Engineer: Which surface does the binder cover? The target is a SEC-C motif-containing protein from Actinomycetes, possibly one domain of it, and the design is a 68-residue minibinder.

Target sequence: MSQNTDNGLRCPCGTGETYGQCCGRFHAGSAAPTAEALMRSRYCAYALLARDPHRFGAYLHETWDPATRPALAELREPGPEWVRLQILGTTGGPFDDTATVEFVALYRDDDGARHRMHEHSRFRREGGPWLYIDGDVR

Starting binder sequence: MKKVEDMSDEEKAAYAKKFRKENSNKTFLEIARLILKQGFTIEQIIKLGFSGLGPYQPTLKRKLKKEQ

Modelled complex:
């Protein structure tokens, strides 16, 4: 596997930890313990996608509900430059099998223009790791 | 059948979700292209038919814009 990602960089998800000590653990195979941790790790996969599209596209596909996910090849396609993530709130506790994460993310398009997306995302688990399902775009 | 321009946002969302389920053997781009040809705008497709894609949303939107 290509190691295009510096584990010592600041984690793109905004926790203040290094990538290797934060989302990099989940990209390396540890199961995310909460929907928020999964959501942050998926955001990081998008933010780092250009560095290793095969690895991060696969991560996005594997952590997405099979009933709602796009094809693997689509997830490997280039996206915009992700700038910042802000978690607004979460639901779901340690004994729940469903959860939500509400977030805002800033990105730049190909022309450098800044954009904001806002989604209230739904997550589930069913005897296994957390999966992203879909959400409400705000 | 009702024309897209005469549909409410709720009707458009229901149509797009049903269309997506009925075409689950196709990629999202292929599905979005088909819905676009039926009279939806790119914004309607992204907001109403494919809402909840997380940060994949701008990637799909960019690809649809390149095809116009």
């Amino acid at each position: 596997m290509s190691q295009n990602t510096d584990n010592g960089l600041r984690c793109p998800c905004g926790t203040g930890e290094t990538y290797g000590q934060c989302c990099g653990r989940f990209h390396a195979g540890s199961a995310a313990p909460t929907a928020e941790a999964l959501m942050r790790s998926r955001y990081c996969a998008y933010a780092l996608l250009a560095r290793d599209p095969h690895r991060f596209g696969a991560y996005l596909h594997e952590t997405w509900d099979p009933a709602t996910r796009p094809a693997l090849a689509e997830l490997r396609e280039p996206g915009p430059e992700w700038v910042r993530l802000q978690i607004l709130g979460t639901t779901g506790g340690p004994f729940d099998d469903t959860a939500t994460v509400e977030f805002v993310a800033l990105y730049r398009d190909d022309d450098g223009a800044r954009h904001r997306m806002h989604e209230h995302s739904r997550f589930r688990r069913e005897g296994g790791p957390w999966l992203y399902i879909d959400g409400d775009v705000r | 059948m009702k024309k897209v321009e005469d549909m409410s946002d709720e009707e458009k969302a229901a149509y797009a979700k049903k269309f997506r389920k009925e075409n689950s053997n196709k990629t999202f781009l292929e599905i979005a292209r088909l819905i676009l040809k039926q009279g939806f705008t790119i914004e309607q497709i992204i907001k109403l038919g494919f809402s909840g894609l997380g940060p994949y949303q701008p990637t799909l939107k960019r690809k649809l814009k390149k095809e116009q």

Analyst: It covers an aromatic patch around target Y46, W64 and W82, a proline-rich stretch carrying acidic E74 and E77, and strand residues near Y132. The structures and binding changes are a computational model's predictions, and none is measured.

Engineer: Take the best design so far as the parent sequence. What does L53F/Y56L/Q57D do?

Analyst: Binder L53 rests on target W64, its backbone hydrogen-bonding to Y132. Binder Y56 lies against target Y46, W64, P70, E74 and L75 and hydrogen-bonds to E74, while binder Q57 grazes target M117 and V137. The variant ranks far lower and is dropped. It has no reliable predicted placement, so contacts cannot identify the cause.

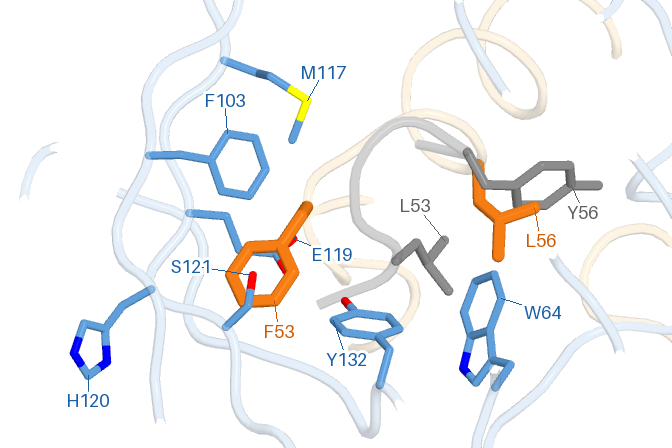
L53F/Y56L overlaid on the parent pose near target W64 and Y132, with old side chains gray, new ones orange and target residues blue. These views use one predicted model apiece and draw its polar contacts as dashes; the text follows the consensus of the predictions, so the two can differ.

Engineer: What about F28Y/L29Y, in the second helix?

Analyst: Both backbones hydrogen-bond to target E74, and binder F28 leans on target R69 and P70. Predicted affinity is higher, and this becomes the parent sequence. Binder Y28 keeps the P70 and E74 contacts and bonds to the backbone of target T68, presumably through its hydroxyl. Binder Y29 keeps its backbone bond, and binder Y56 gains one to target Y46. The added bonds may help, but neither mutation is isolated.

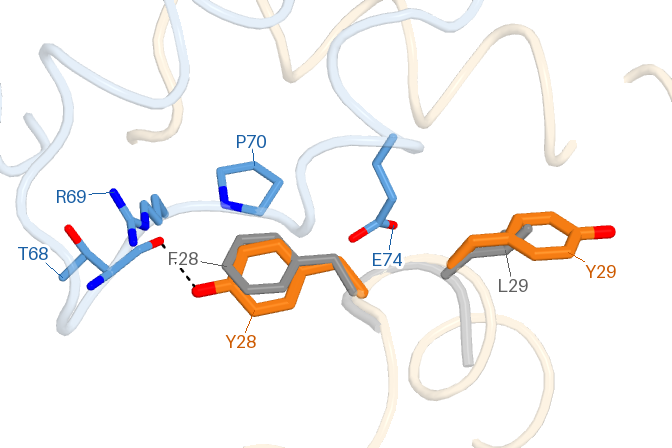
F28Y/L29Y beside target T68, R69, P70 and E74.

Engineer: How does S8T/G52D/P55M fare?

Analyst: All three are in loops. Binder S8 has no lasting contact, G52 makes backbone bonds to target Y132 and G135, and binder P55 sits on target Y46, W82 and M117. The variant is predicted to bind more tightly and becomes the parent sequence. Binder M55 also reaches target Y43 and F103, as suits a flexible, nonpolar chain among aromatic rings. Binder D52 keeps only the G135 bond and approaches like-charged target D134, while binder S51 gains a backbone bond to target V137. Some nearby contacts disappear, and the gain could reflect either packing or a resettled loop.

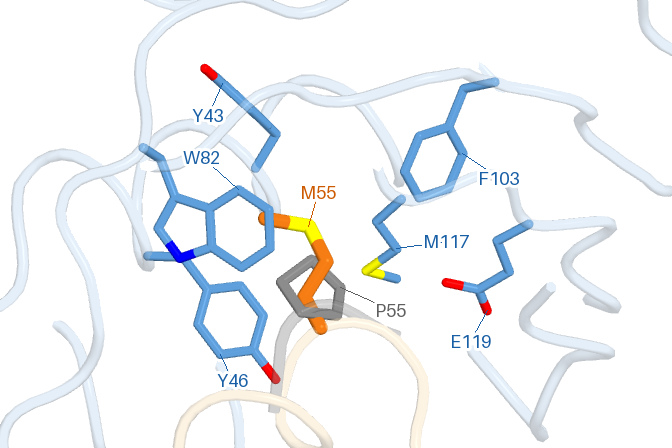
P55M among target Y43, Y46, W82, F103 and M117.

Engineer: And Y28F/P58A?

Analyst: Binder Y28 contacts target T68, P70 and E74. Binder P58, in the fourth helix, lies on target P80, W82, Y107 and M117. The ranking is about level, so the parent stays. Phenylalanine loses the T68 bond and alanine the M117 contact, suggesting neither is essential.

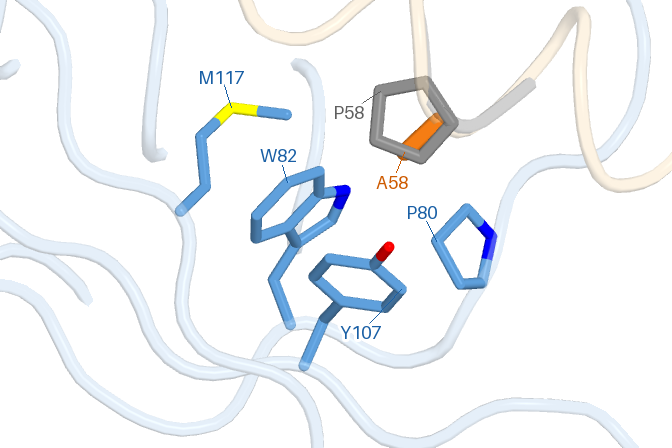
P58A against target P80, W82, Y107 and M117.

Engineer: What happens with Y28D/M55P?

Analyst: Binder Y28's ring covers target P70, and binder M55 fills the aromatic pocket around target W82. Predicted affinity is far lower. Aspartate gives up the T68 and P70 contacts and brings negative charge near target E74, which loses its bond to binder Y56. Proline misses target Y43 and F103. Repulsion is a plausible cause, though packing shrinks too.

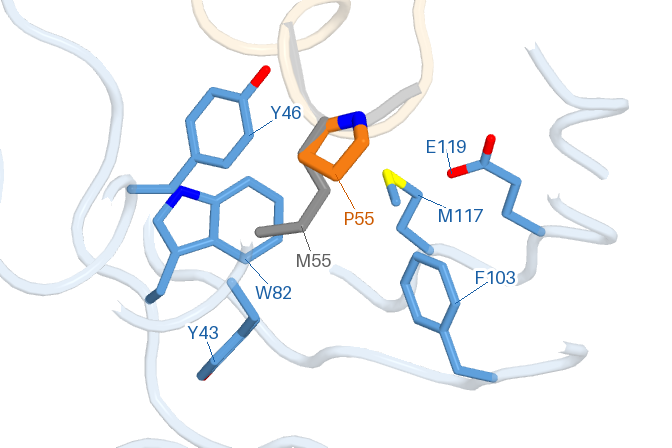
M55P near target Y43, Y46, W82 and F103.

Engineer: What of L53V/R62Y?

Analyst: Binder L53 now only brushes target W64, T68 and Y132. Binder R62, in the fourth helix, bonds to the backbone of target P78, touches G79 and forms a salt bridge with D110. This variant ranks lower. Valine remains peripheral, while tyrosine trades those polar links for packing on target P80 and D109. Binder Y56 also leaves target W64, so several losses may contribute.

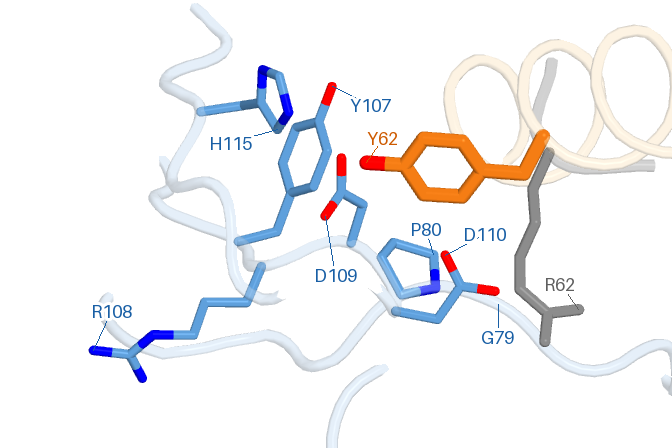
R62Y beside target P80, D109 and D110.

Engineer: How about M55P/Y56F?

Analyst: Binder M55 reaches as far as target Y43, and binder Y56, starting the fourth helix, hydrogen-bonds to target E74. Predicted affinity is essentially unchanged, and the parent is retained. Proline keeps the pocket contacts except Y43, and phenylalanine keeps the ring's packing without the E74 bond. The hydroxyl looks dispensable, and proline's acceptability points toward aspartate as the trouble in Y28D/M55P.

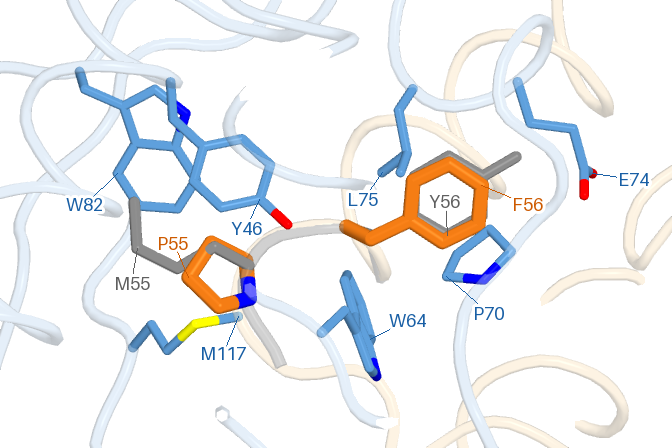
M55P/Y56F with target Y46, W64, E74 and W82.

Engineer: And Y29K/Y56F?

Analyst: Binder Y29 holds target E74 through its backbone, and binder Y56 does so through its side chain. The variant ranks about the same and is not carried forward. Lysine preserves the backbone bond, which needs no particular side chain, and phenylalanine again preserves the packing.

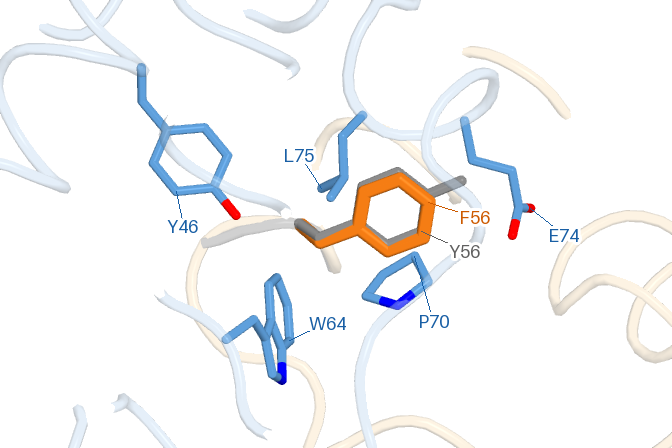
Y56F among target Y46, W64, P70, E74 and L75.

Engineer: What does D52G/M55I/Y56L give?

Analyst: Binder D52 bonds to the backbone of target G135, while binder M55 and Y56 both lie by target Y46. It is predicted to bind far more weakly. Isoleucine keeps all of methionine's partners, but leucine loses target Y46 and E74, and the loop's bonds to target Y132, G135 and V137 vanish. The missing ring and a looser glycine loop are both suspects.

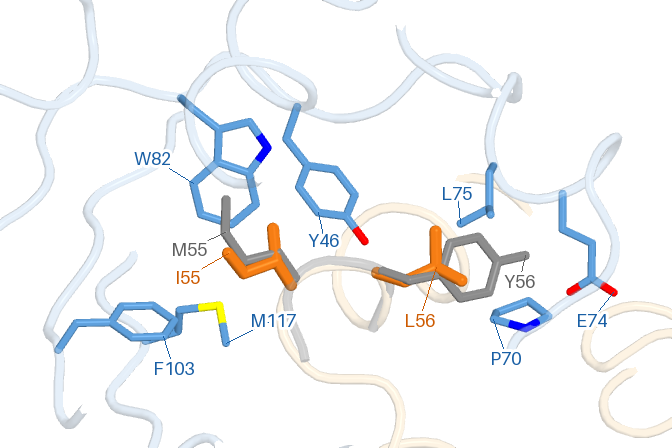
M55I/Y56L near target Y46, P70, L75 and W82.

Engineer: Where does Y29A/D52G/Y56K land?

Analyst: Binder Y29 and D52 make backbone bonds to target E74 and G135 respectively, and binder Y56 nestles against target W64, P70 and L75. It ranks much lower. Alanine keeps its bond, and glycine does not. Lysine touches target Y46 and L75 and bonds to the backbones of E74 and E77, but abandons W64 and P70. A thin, charged chain probably replaces a broad ring poorly.

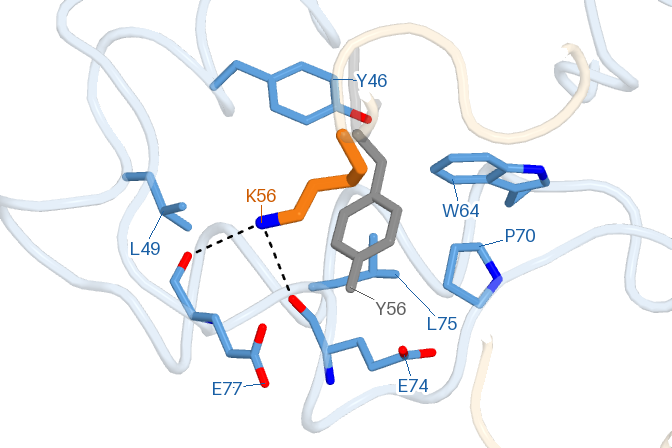
Y56K with target Y46, W64, E74, L75 and E77.

Engineer: What about M55K/R62Y/K66Q?

Analyst: Binder M55 occupies the aromatic pocket, R62 pairs with target D110, and binder K66 skims that same aspartate. Predicted affinity is much lower, and no dependable bound arrangement emerges. Burying lysine's charge in a nonpolar pocket could be costly, but there are no contacts to confirm it.

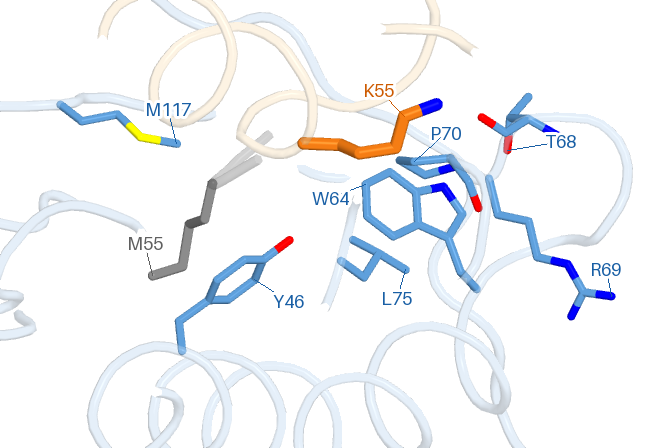
M55K overlaid on the parent pose near target Y46, W64 and M117.

Engineer: How does Y29E/D52G/L53P compare?

Analyst: Binder Y29 and D52 have their backbone bonds to target E74 and G135, while binder L53 hardly reaches target W64. The variant is predicted to bind more weakly. Glutamate keeps its bond but sits near like-charged E74, and glycine loses steady contact. Proline settles on target W64 and D134 as binder Y56 loses W64. Repulsion or a reshaped loop could explain it.

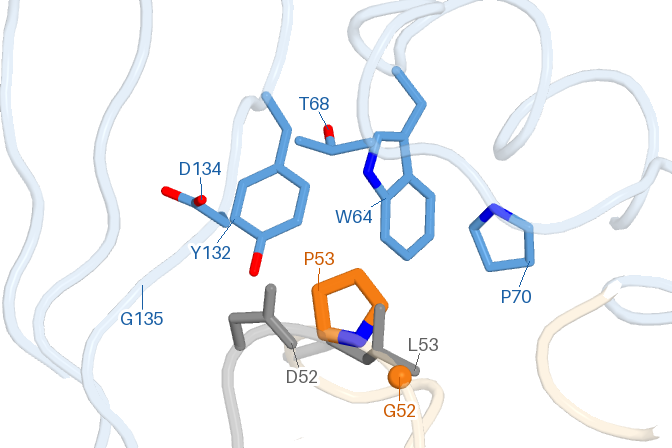
D52G/L53P beside target W64, Y132, D134 and G135.

Engineer: And P58W/R62F?

Analyst: Binder P58 lies on target P80, W82, Y107 and M117, and binder R62 links to target P78 and D110. Predicted affinity holds about steady, leaving the parent in place. Tryptophan keeps proline's partners, phenylalanine lies along target P78, G79, P80 and D110, and binder K65 gains a salt bridge to target D109. These may offset arginine's lost polar links.

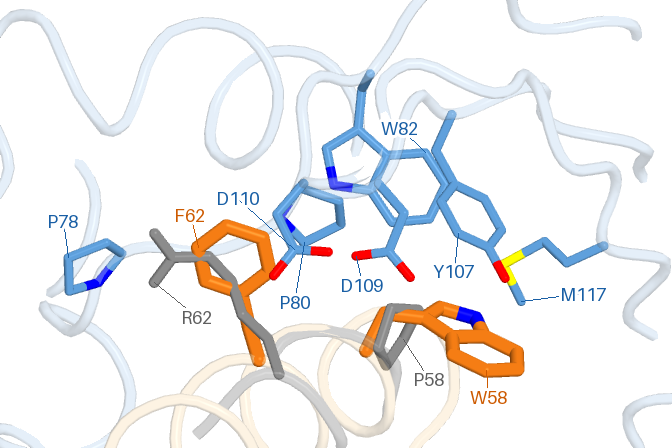
P58W/R62F against target P78, P80, W82, Y107 and D110.

Engineer: What comes of Y28K/Y56R?

Analyst: Both binder tyrosines touch target P70 and bond to E74. The variant ranks far lower. Lysine retains only the bond to target T68. Arginine gains a salt bridge to target E77 but loses W64 and P70, and binder Y29 loses its backbone bond. Complementary charge apparently cannot repay the loss of ring packing.

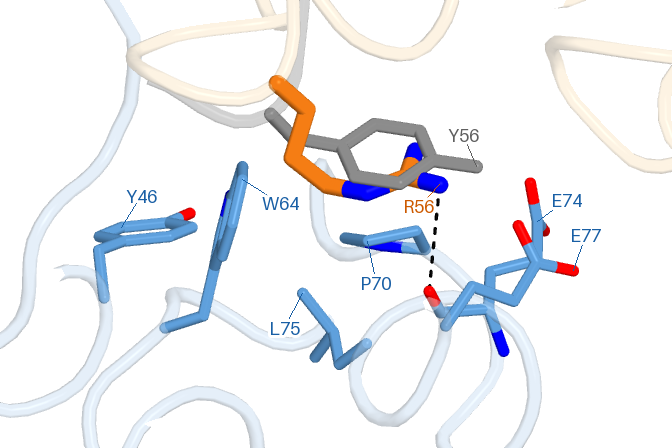
Y56R near target Y46, W64, P70, E74 and E77.

Engineer: How about G54A/M55V/P58V?

Analyst: Binder G54 makes a backbone bond to target Y132, while binder M55 and P58 share target W82 and M117. The variant is predicted to bind much more weakly, and its position on the target is uncertain. The loop may need glycine's freedom or fit branched valines badly, but that is conjecture.

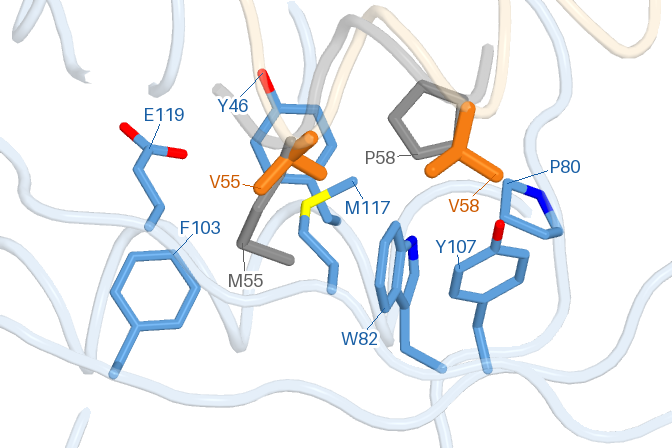
M55V/P58V with target Y46, P80, W82 and M117.

Engineer: What does D52S/Y56N do?

Analyst: Binder D52 bonds to target G135, and binder Y56 spans target W64, P70, E74 and L75. Predicted affinity is far lower. Serine makes only glancing contacts, and asparagine engages just target Y46. Bonds to target Y132 and V137 go too. Asparagine is probably too small and polar for this site, although serine may share the blame.

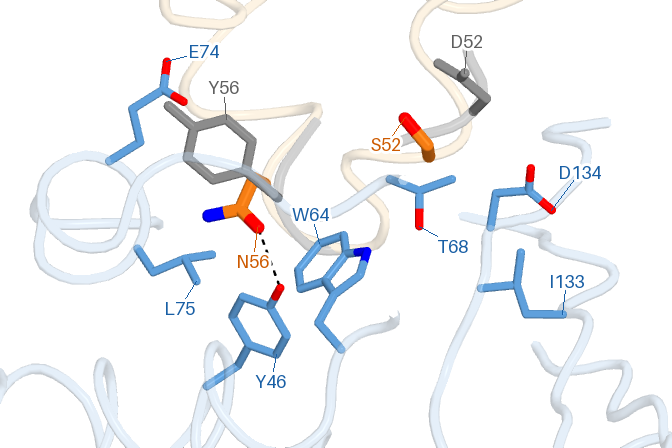
D52S/Y56N near target Y46, W64, E74 and D134.

Engineer: And Y28H/Y56F?

Analyst: Binder Y28 bonds to target T68, binder Y56 bonds to target E74, and both rings meet P70. The variant ranks roughly level, so the parent remains. Histidine loses T68 but keeps P70 and adds a side-chain bond to E74, while phenylalanine packs as tyrosine does. Keeping rings at both positions seems sufficient.

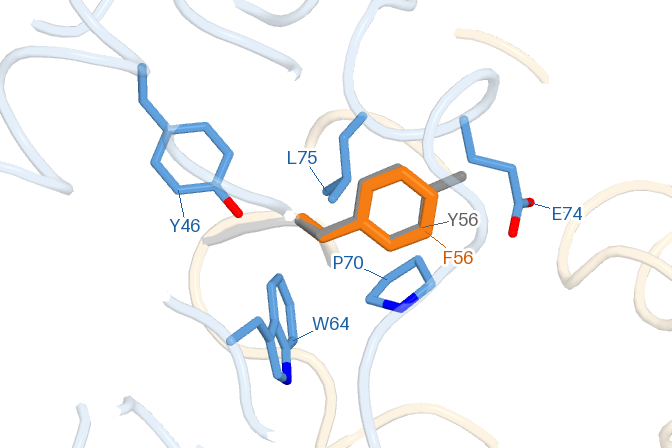
Y56F beside target Y46, W64, P70, E74 and L75.

Engineer: What happens with S51P/D52K?

Analyst: Binder S51 and D52 pair backbone to backbone with target V137 and G135. Predicted affinity is about the same, and the parent is kept. Both bonds disappear, as does binder G54's to target Y132. Lysine rests on target D134 and G135, though near like-charged R122. Relief from the acidic pairing may balance the lost bonds, which appear not to be indispensable.

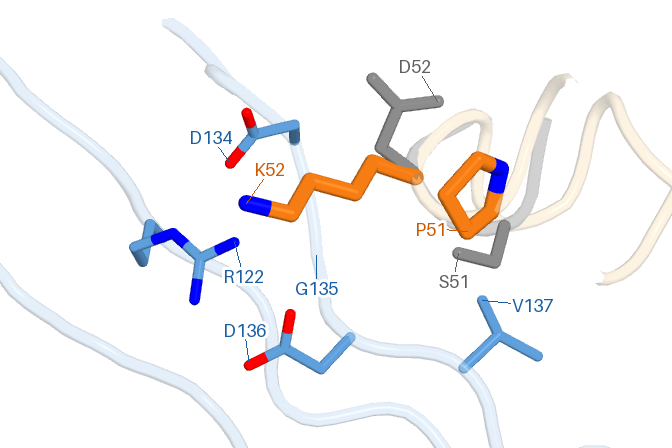
S51P/D52K near target R122, D134, G135 and V137.

Engineer: Which design is best overall?

Analyst: The one carrying S8T/F28Y/L29Y/G52D/P55M, which ranks far higher than the start and has a confidently predicted interface.

Final binder sequence: MKKVEDMTDEEKAAYAKKFRKENSNKTYYEIARLILKQGFTIEQIIKLGFSDLGMYQPTLKRKLKKEQ

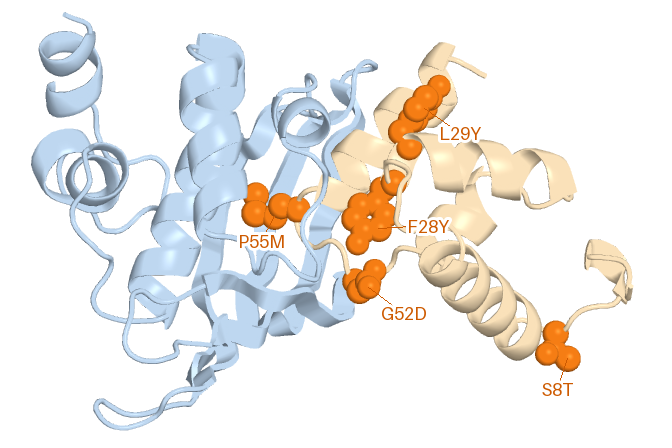
The final complex, with the target pale blue, the binder pale orange and side chains that differ from the start as orange spheres.

Engineer: What does this target want from a binder?

Analyst: Above all, the predictions favor an aromatic ring at binder position 56, against target W64, P70 and L75. Tyrosine and phenylalanine both serve, whereas every variant with leucine, lysine, arginine or asparagine there ranks far lower, always alongside other mutations. They also favor a ring at binder 28 over target P70, and a nonpolar residue such as methionine or proline at binder 55, against target Y46, W82 and M117.

Binder 29 works through its backbone and accepts tyrosine or lysine. Binder 58 accepts proline, alanine or tryptophan, and 62 suits arginine by target D110, or phenylalanine when paired with binder W58. Aspartate fits at binder 52, as does lysine alongside P51, and keeping binder L53 and G54 is the cautious choice. With the caveat that mutations come in groups, the predictions argue against acidic residues at binder 28 and 29 near target E74, charge in the pocket at binder 55, and glycine or serine at binder 52.